Substitutions in a minibinder against a polyketide cyclase/dehydrase

The target is a polyketide cyclase/dehydrase from Actinomycetes.

Target sequence: MPYSYTVTAHSLAPPEAVFSLLVRPSTWPLWSPIDAAETEGGGDPGERQGVGDTRVFRTGRSVSRERVVELVADRLFGYENLGAPFRFYRGTVELAEAPQGGTDLTWSGRFEPKPRFTGRFWQWYLTRFMQRMADGLAAYAAAEERRAGAG

Starting minibinder: DDEEEREELIRFIKRLLAATSDPEARRRLEDQLEQARQATSEEVIEALRMMAGFAEEYIRRQQ

In silico complex, binder last:
């Protein structure tokens, strides 16, 4: 059985503002623990990516390659992690307008680790890491909207 | 060799245990230490090394 995690957060920003950050790899270091972002193939990491595009993230000594596999404008960002320590990893960010305004974020993942005995560790680590990611995205999107509106 | 790599891993995990009072981090590191003591393959040793490295990152962010 594959492992999974689910984390949630709420942003005062609208879904399109949150989605815009997700599809632009260069923003990820601004709202998450990720240190640096590039695109595979030499593209501009500040531009919106589409399905099939790969981003490369560095956090400390770790490097992660992630391919965009599903996009529904302003509602869903789906990706897969390409490589160790997973046999497969699929992540999904779902965005919904909240009844009170702003955006409810649901960030979930499914994965199978390799070796298999490491799964409980990765579930523990990823749940905490991805909660930090979701909170950072929500807060940064809201702050960016306030700056733009204050203009 | 594998035995030297295993001993280095054990020392690394023990150093991390000495550096944190976080109960969840300690629980994970203690499990890793037990597995490292019993590790007999390079694949297992490398997986445990990777896990300890991410645990180190977690501990660093808590400080």
């Amino acid at each position: 059985m594959p492992y999974s995690y689910t984390v949630t957060a709420h942003s005062l920003a609208p879904p399109e503002a949150v989605f815009s950050l997700l599809v632009r790899p260069s923003t990820w270091p601004l709202w998450s623990p990720i240190d640096a972002a590039e695109t595979e193939g030499g593209g501009d990491p500040g531009e919106r990516q589409g399905v099939g595009d790969t981003r490369v993230f560095r956090t400390g000594r770790s490097v992660s390659r992630e391919r965009v596999v599903e996009l529904v404008a302003d509602r869903l960002f789906g990706y897969e992690n390409l490589g160790a320590p997973f046999r497969f990893y699929r992540g999904t960010v779902e965005l919904a307008e909240a009844p009170q305004g702003g955006t409810d974020l649901t960030w979930s993942g499914r994965f199978e680790p390799k070796p298999r005995f490491t799964g409980r560790f990765w579930q523990w680590y990823l749940t905490r890491f991805m909660q930090r990611m979701a909170d950072g995205l929500a807060a940064y999107a809201a702050a960016e909207e306030r700056r733009a509106g204050a203009g | 060799d594998d035995e030297e790599e295993r001993e280095e891993l054990i020392r690394f995990i023990k150093r991390l245990l000495a550096a944190t009072s976080d109960p969840e981090a300690r629980r994970r590191l203690e499990d890793q230490l037990e597995q490292a003591r019993q590790a007999t393959s390079e694949e297992v040793i490398e997986a445990l090394r990777m896990m300890a490295g991410f645990a180190e990152e977690y501990i660093r962010r808590q400080q």

All structures and effects on binding described here come from computer modelling, not from measurement.

Step 1. F54M is predicted to be very harmful compared with the starting design, which serves as the reference. Phe54, in the binder's third helix, rests against the target's Ser62 and its aromatic residues Phe121, Trp122 and Tyr125. With methionine there, the binder can no longer be placed on the target with confidence. A flexible chain, though still hydrophobic, is probably a poor replacement for a flat ring among these aromatics. Phe54 stays.

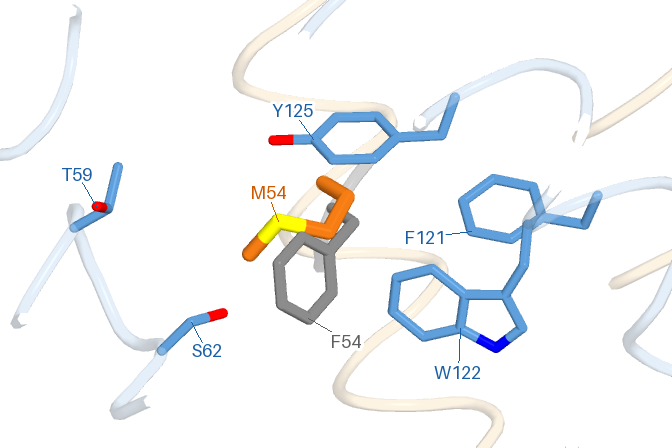
F54M beside target residues Thr59, Ser62, Phe121, Trp122 and Tyr125, with the old side chain in gray, the new one in orange and the target's residues in blue. These views use one predicted model apiece and draw its polar contacts as dashes; the discussion ignores those that don't recur across predictions.

Step 2. M50L is predicted to be harmless, leaving the design about level with the reference. Met50, also in the third helix, lies against the target's Pro85 and Trp122, and leucine reaches the same partners. This spot seems content with either medium-sized nonpolar side chain. With nothing gained, the reference keeps methionine.

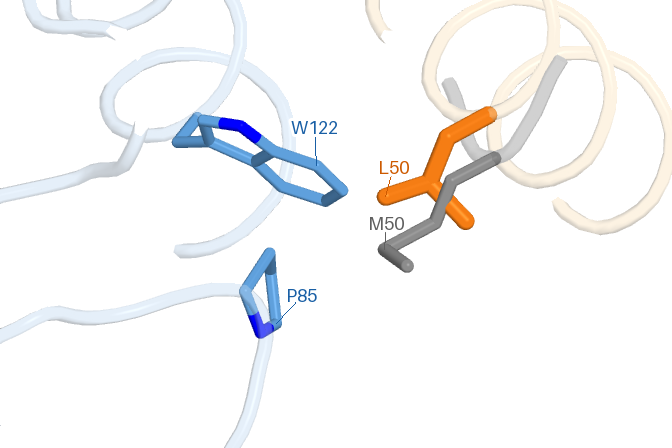
Close-up of M50L with the target's Pro85 and Trp122.

Step 3. For A47S, the prediction is that it is harmful. Ala47 in the third helix touches Pro115 in a target loop, and serine still does. The added hydroxyl finds no hydrogen-bond partner on the target, so it may be partly stripped of water for no return. Serine also favors a helix less than alanine does. The substitution is dropped.

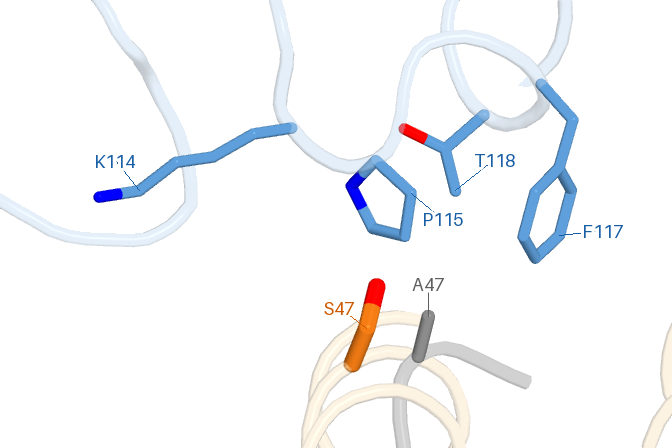
A47S shown with target residues Lys114, Pro115, Phe117 and Thr118.

Step 4. L48M is predicted to be harmful. Leucine and methionine at this third-helix position both lean on the target's Phe117, so the contacts alone do not explain the loss. One possibility is that the longer, more mobile methionine costs more to hold in place. Leu48 is retained.

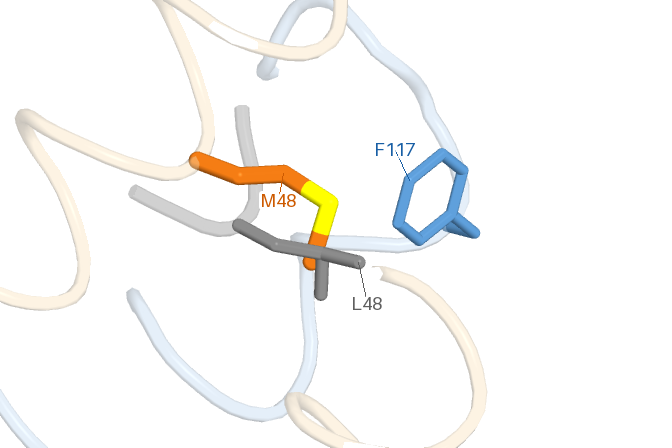
L48M next to the target's Phe117.

Step 5. Q32R comes out as very harmful in the prediction. Gln32, in the binder's second helix, only grazes the target's Phe121, yet with arginine the model finds no reliable arrangement of the complex. A long, charged side chain may be hard to accommodate at the edge of a hydrophobic patch, especially on a target helix that already carries several arginines. The reference is unchanged.

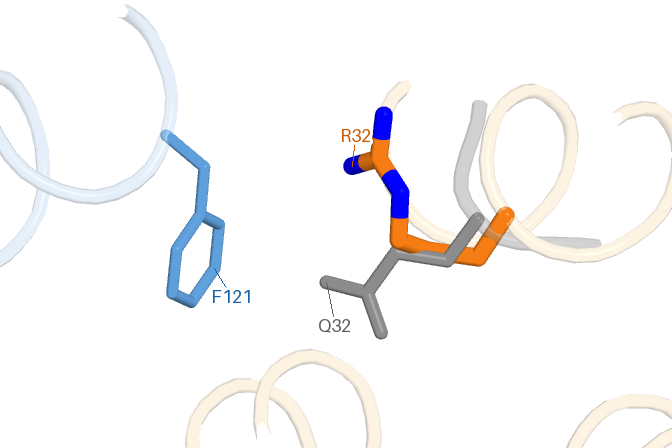
Close-up of Q32R and Phe121 of the target.

Step 6. F54W is predicted to be harmful. Tryptophan keeps the contacts that Phe54 makes with the target's Ser62, Trp122 and Tyr125, but loses Phe121. The binder's Met50 also parts from target Trp122. Being aromatic is apparently not enough here: the double ring may be too large to sit in this space without disturbing the packing around it. It is not adopted.

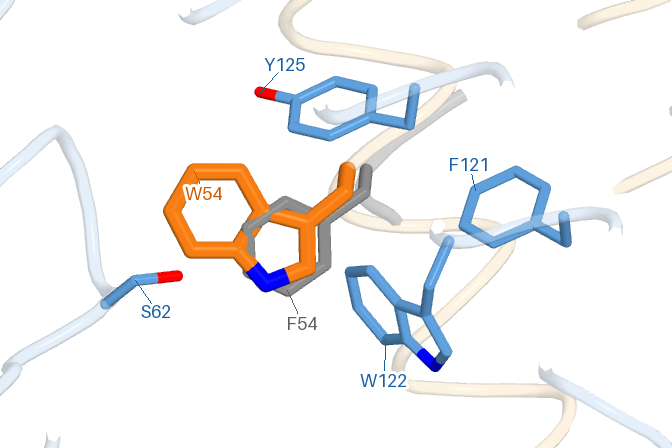
F54W among the target's Ser62, Phe121, Trp122 and Tyr125.

Step 7. E43F is expected to be harmful. Glu43, near the start of the third helix, has no consistent partner on the target in the reference, whereas phenylalanine reaches the target's Pro115. The new contact does not account for the result. Perhaps a large ring remains too exposed here, or the glutamate helps to stabilize the beginning of its own helix. Glu43 stays.

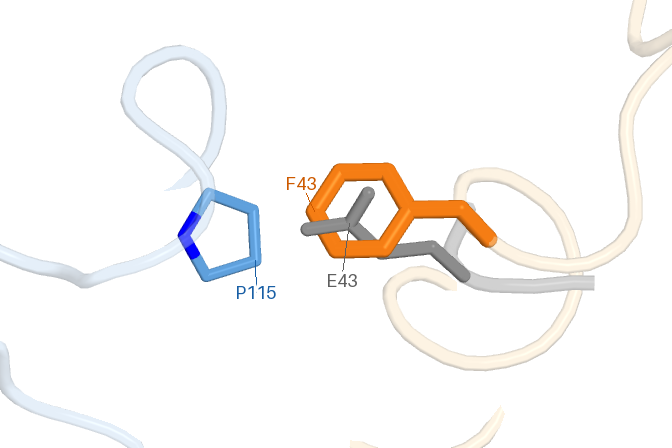
E43F beside Pro115 of the target.

Step 8. Q32F is predicted to be helpful. Where glutamine merely brushes the target's Phe121, phenylalanine settles against it. Elsewhere, the binder's Gln35 loses touch with target Phe117, and its Phe54 with target Ser62, but the new pairing of rings seems to outweigh both losses. Together with step 5, this suggests that position 32 is better served by nonpolar surface than by charge. The Q32F design becomes the reference.

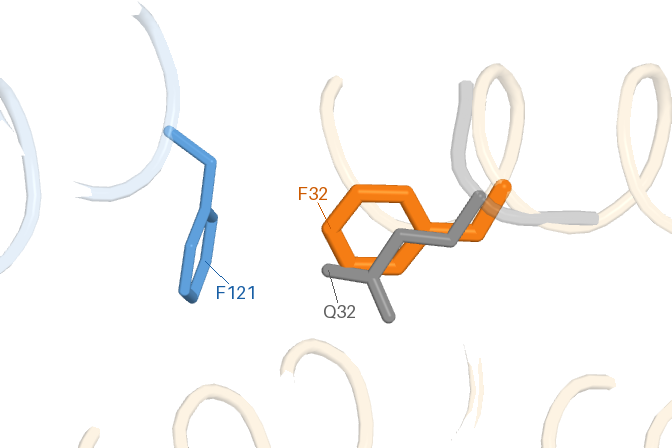
Q32F shown with the target's Phe121.

Step 9. R28L is predicted to be very harmful against this new reference. Arg28 in the second helix lies along the target's Trp124. Leucine keeps that contact and adds target Phe121, so the loss is not evident from the contacts. Arginine ends in a flat, polar group that can stack on a tryptophan ring while staying hydrated, which a branched aliphatic side chain cannot imitate. Arg28 is kept.

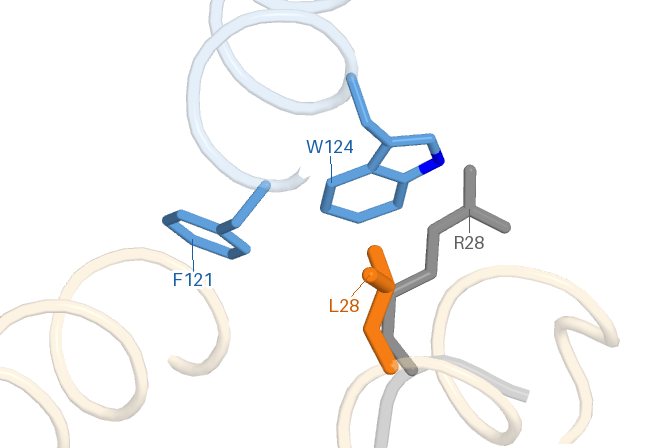
Close-up of R28L with target residues Phe121 and Trp124.

Step 10. The model predicts F54H to be helpful. Histidine sits against the target's Phe121, Trp122 and Tyr125, just as phenylalanine does in the reference, so no new contact explains the gain. Given the results with methionine and tryptophan, the site appears to favor a compact, flat ring, and a more polar one may suit the neighborhood of the target's Ser62 and Tyr125 hydroxyls. The reference now carries Q32F+F54H.

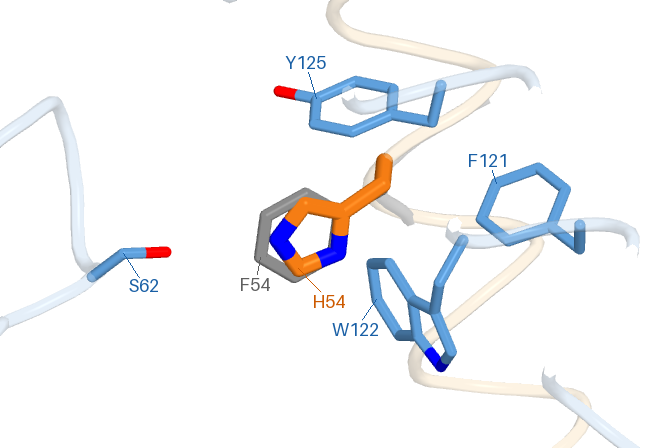
F54H with the target's Ser62, Phe121, Trp122 and Tyr125.

Step 11. R28L, now in the Q32F+F54H background, is predicted to be harmful. This time leucine touches only the target's Trp124, the same partner that arginine has. The penalty is smaller than in step 9 but points the same way, which strengthens the inference that hydrophobic contact alone does not satisfy this position. The reference stands.

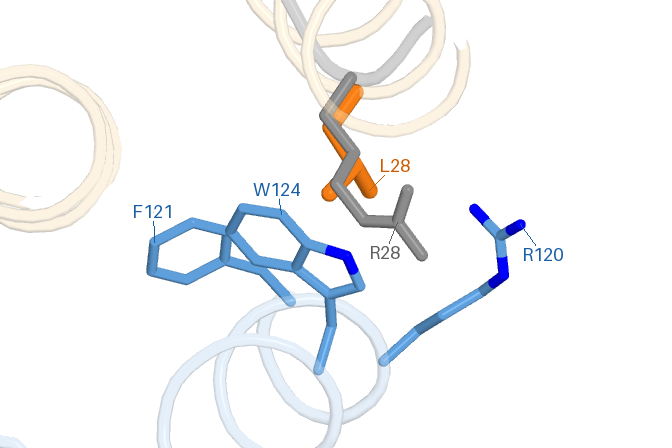
R28L beside target residues Arg120, Phe121 and Trp124.

Step 12. M51F is predicted to be very harmful. Met51 sits in the middle of the third helix, fitted among the target's Thr118, Phe121 and Trp122. With phenylalanine in its place, no dependable model of the complex emerges. Methionine can bend to follow a tight recess, while a rigid, wider ring probably holds the two proteins apart. Met51 remains.

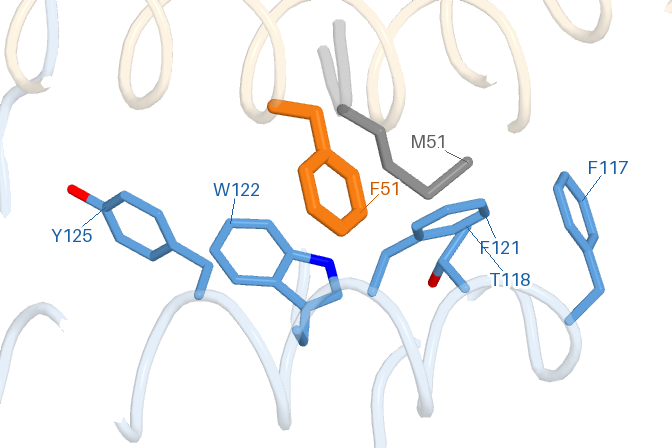
M51F surrounded by the target's Phe117, Thr118, Phe121, Trp122 and Tyr125.

Step 13. E57T is predicted to be harmless, with no real change from the reference. Glu57, late in the third helix, forms a hydrogen bond with the target's Tyr125, while the shorter threonine only skims that residue and target Thr59. Nearby, the binder's Tyr58 gains contact with Tyr125. The binder's Arg61 moves its positive side chain away from target Arg132, forming a salt bridge with target Asp35 and a backbone hydrogen bond with Arg132. These shifts may offset the lost bond, but the substitution is not carried forward.

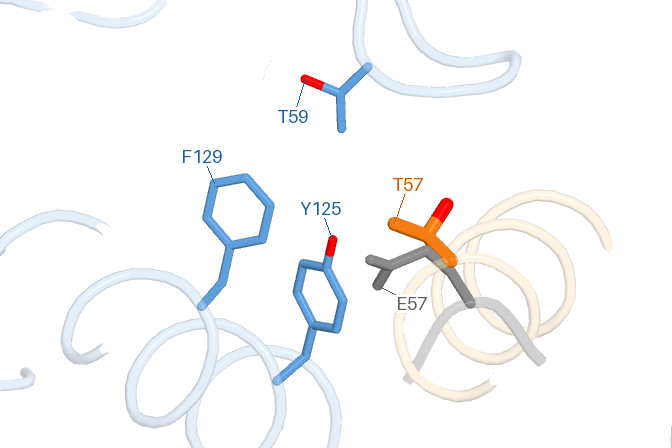
E57T shown with target residues Thr59, Tyr125 and Phe129.

Step 14. R28H is predicted to be helpful. Histidine preserves arginine's contact with the target's Trp124 and also reaches Phe121. Other parts of the binder close in as well: Gln35 regains target Phe117, Ala55 meets target Phe121, and Tyr58 meets target Tyr125. Leucine reaches both Phe121 and Trp124 in step 9 without benefit, so the advantage probably lies in histidine being flat and polar, like the tip of arginine, but more compact. Q32F+F54H+R28H becomes the reference.

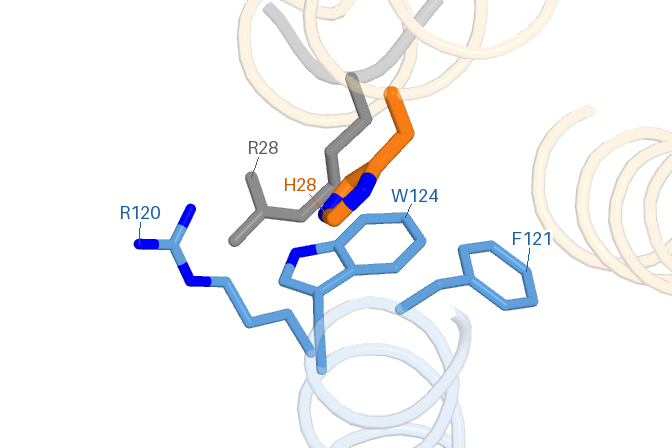
Close-up of R28H with the target's Arg120, Phe121 and Trp124.

Step 15. Q35W is expected to be harmless, but no improvement. Gln35 in the second helix rests on the target's Phe117, and the much larger tryptophan finds no further partner. The position seems to lie at the rim of the interface, where there is room for bulk but little to gain from it. Glutamine is retained.

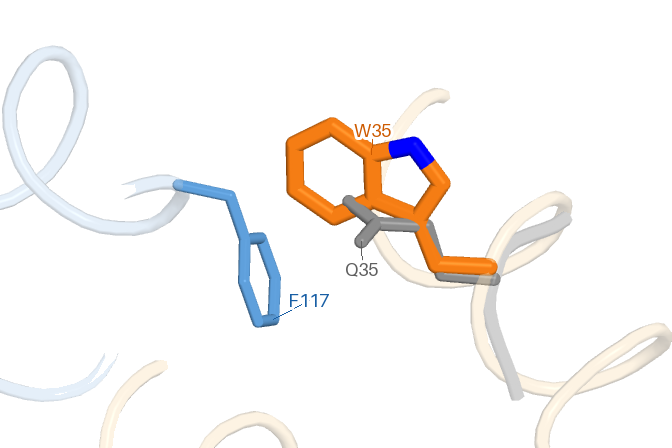
Q35W next to Phe117 of the target.

Step 16. H28I is predicted to be very harmful. Isoleucine touches the target's Phe121 and Trp124, as histidine does, but the binder's Ala55 loses Phe121 and its Tyr58 loses target Tyr125. A side chain that branches close to the backbone may keep the third helix from seating closely. As with leucine, an aliphatic residue appears to be a poor match for a position where flat, polar groups fare better. His28 stays.

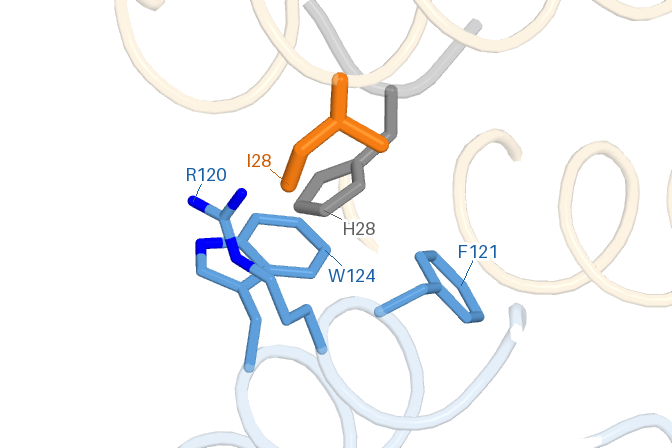
H28I beside the target's Arg120, Phe121 and Trp124.

Step 17. For E57P, the predicted effect is very harmful. In the current reference, Glu57 hydrogen-bonds to the target's Tyr125 and lies against both Tyr125 and Phe129. Proline makes no lasting contact with the target, and the binder's Tyr58 and Arg61 let go of target Tyr125 and Pro33, respectively. Since threonine gives up the hydrogen bond at no net cost, the likelier cause is the backbone: proline lacks the amide hydrogen that a helix needs and may distort the end of this one. It is discarded.

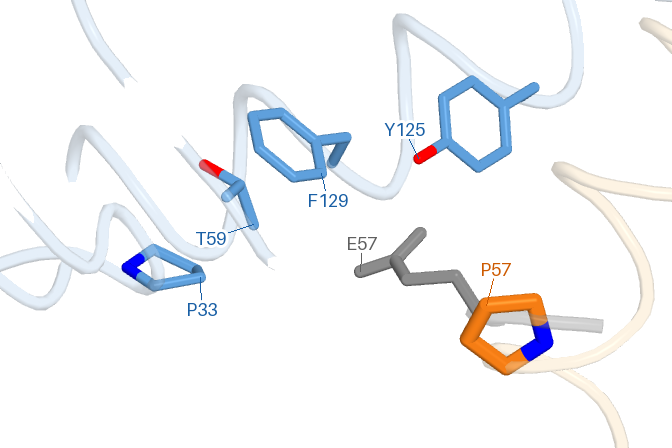
E57P with target residues Pro33, Thr59, Tyr125 and Phe129.

Step 18. Y58R is predicted to be very harmful. Tyr58 in the third helix lies against the target's Trp124, Tyr125 and Arg128. Arginine reaches the same residues but brings its positive charge close to Arg128, and the salt bridge between Arg128 and the binder's Glu24 disappears. Charge repulsion and the broken ion pair are plausible causes, along with the loss of an aromatic ring. Tyr58 is kept.

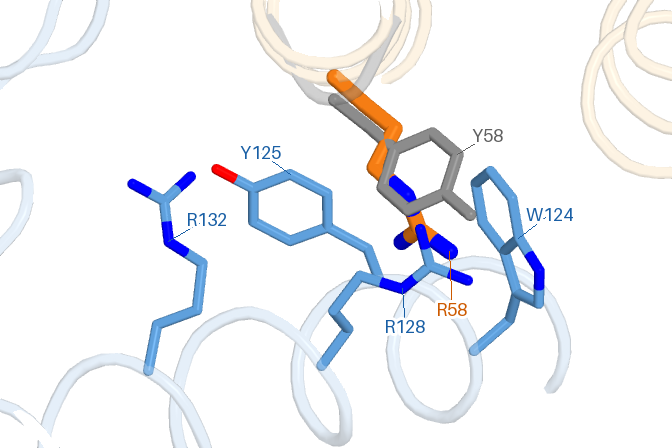
Y58R among the target's Trp124, Tyr125, Arg128 and Arg132.

Step 19. The prediction for E57L is that it is harmless, on a par with the reference. Leucine gives up glutamate's hydrogen bond and its contacts with the target's Tyr125 and Phe129, and rests on target Thr59 instead. This supports the view that position 57 accepts quite different side chains as long as the helix is preserved. The reference keeps Glu57.

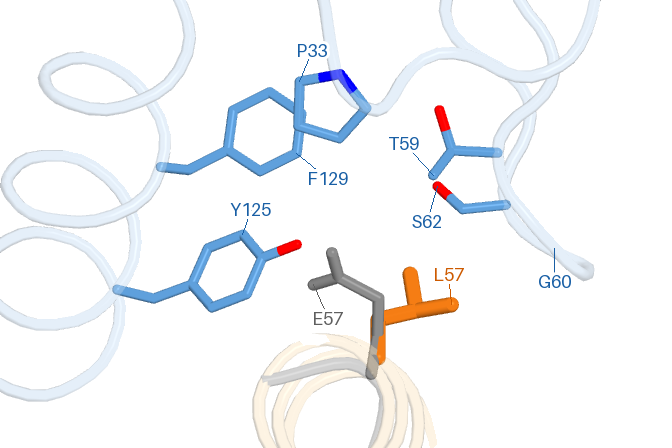
E57L shown with the target's Pro33, Thr59, Gly60, Ser62, Tyr125 and Phe129.

The best design overall carries R28H+Q32F+F54H. It is predicted to bind far better than the starting design, and its interface is modelled with confidence.

Final minibinder: DDEEEREELIRFIKRLLAATSDPEARRHLEDFLEQARQATSEEVIEALRMMAGHAEEYIRRQQ

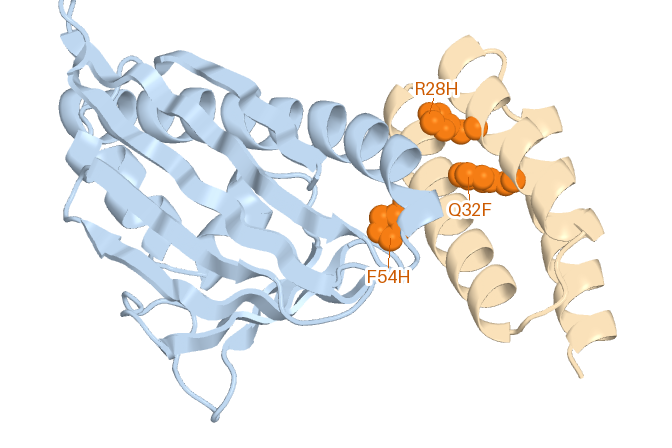
The whole final complex, with the target in pale blue, the binder in pale orange and the side chains that differ from the start as orange spheres.

What the predictions favor against this target is close packing of the binder's second and third helices around an aromatic surface made of Phe117, Phe121, Trp122, Trp124 and Tyr125. The target's Phe121 is the hub, touched in the final model by the binder's His28, Phe32, Met51, His54 and Ala55. Position 28 does best with a compact, flat, polar ring, and position 32 with an aromatic one. Position 54 also favors a small ring, and in the final model its histidine forms a hydrogen bond with the target's Ser62. Position 51 is best left as a flexible methionine, position 47 as a small alanine and position 48 as leucine.

At the edges, the predictions favor respecting the target's positive charges. The binder's Tyr58 lies against target Arg128, while its Glu24 forms a salt bridge with that arginine and a hydrogen bond with target Trp124. The binder's Glu56 pairs with the target's Arg61, although neither glutamate is tested by substitution. Binder positions 35, 50 and 57 accept some other side chains without predicted gain.

The choices to avoid in the binder are arginine at 32 or 58, leucine or isoleucine at 28, methionine or tryptophan at 54, phenylalanine at 43 or 51, serine at 47 and proline at 57. In these models, an added hydrophobic contact is not enough on its own, and the side chain also has to suit its site in shape and polarity.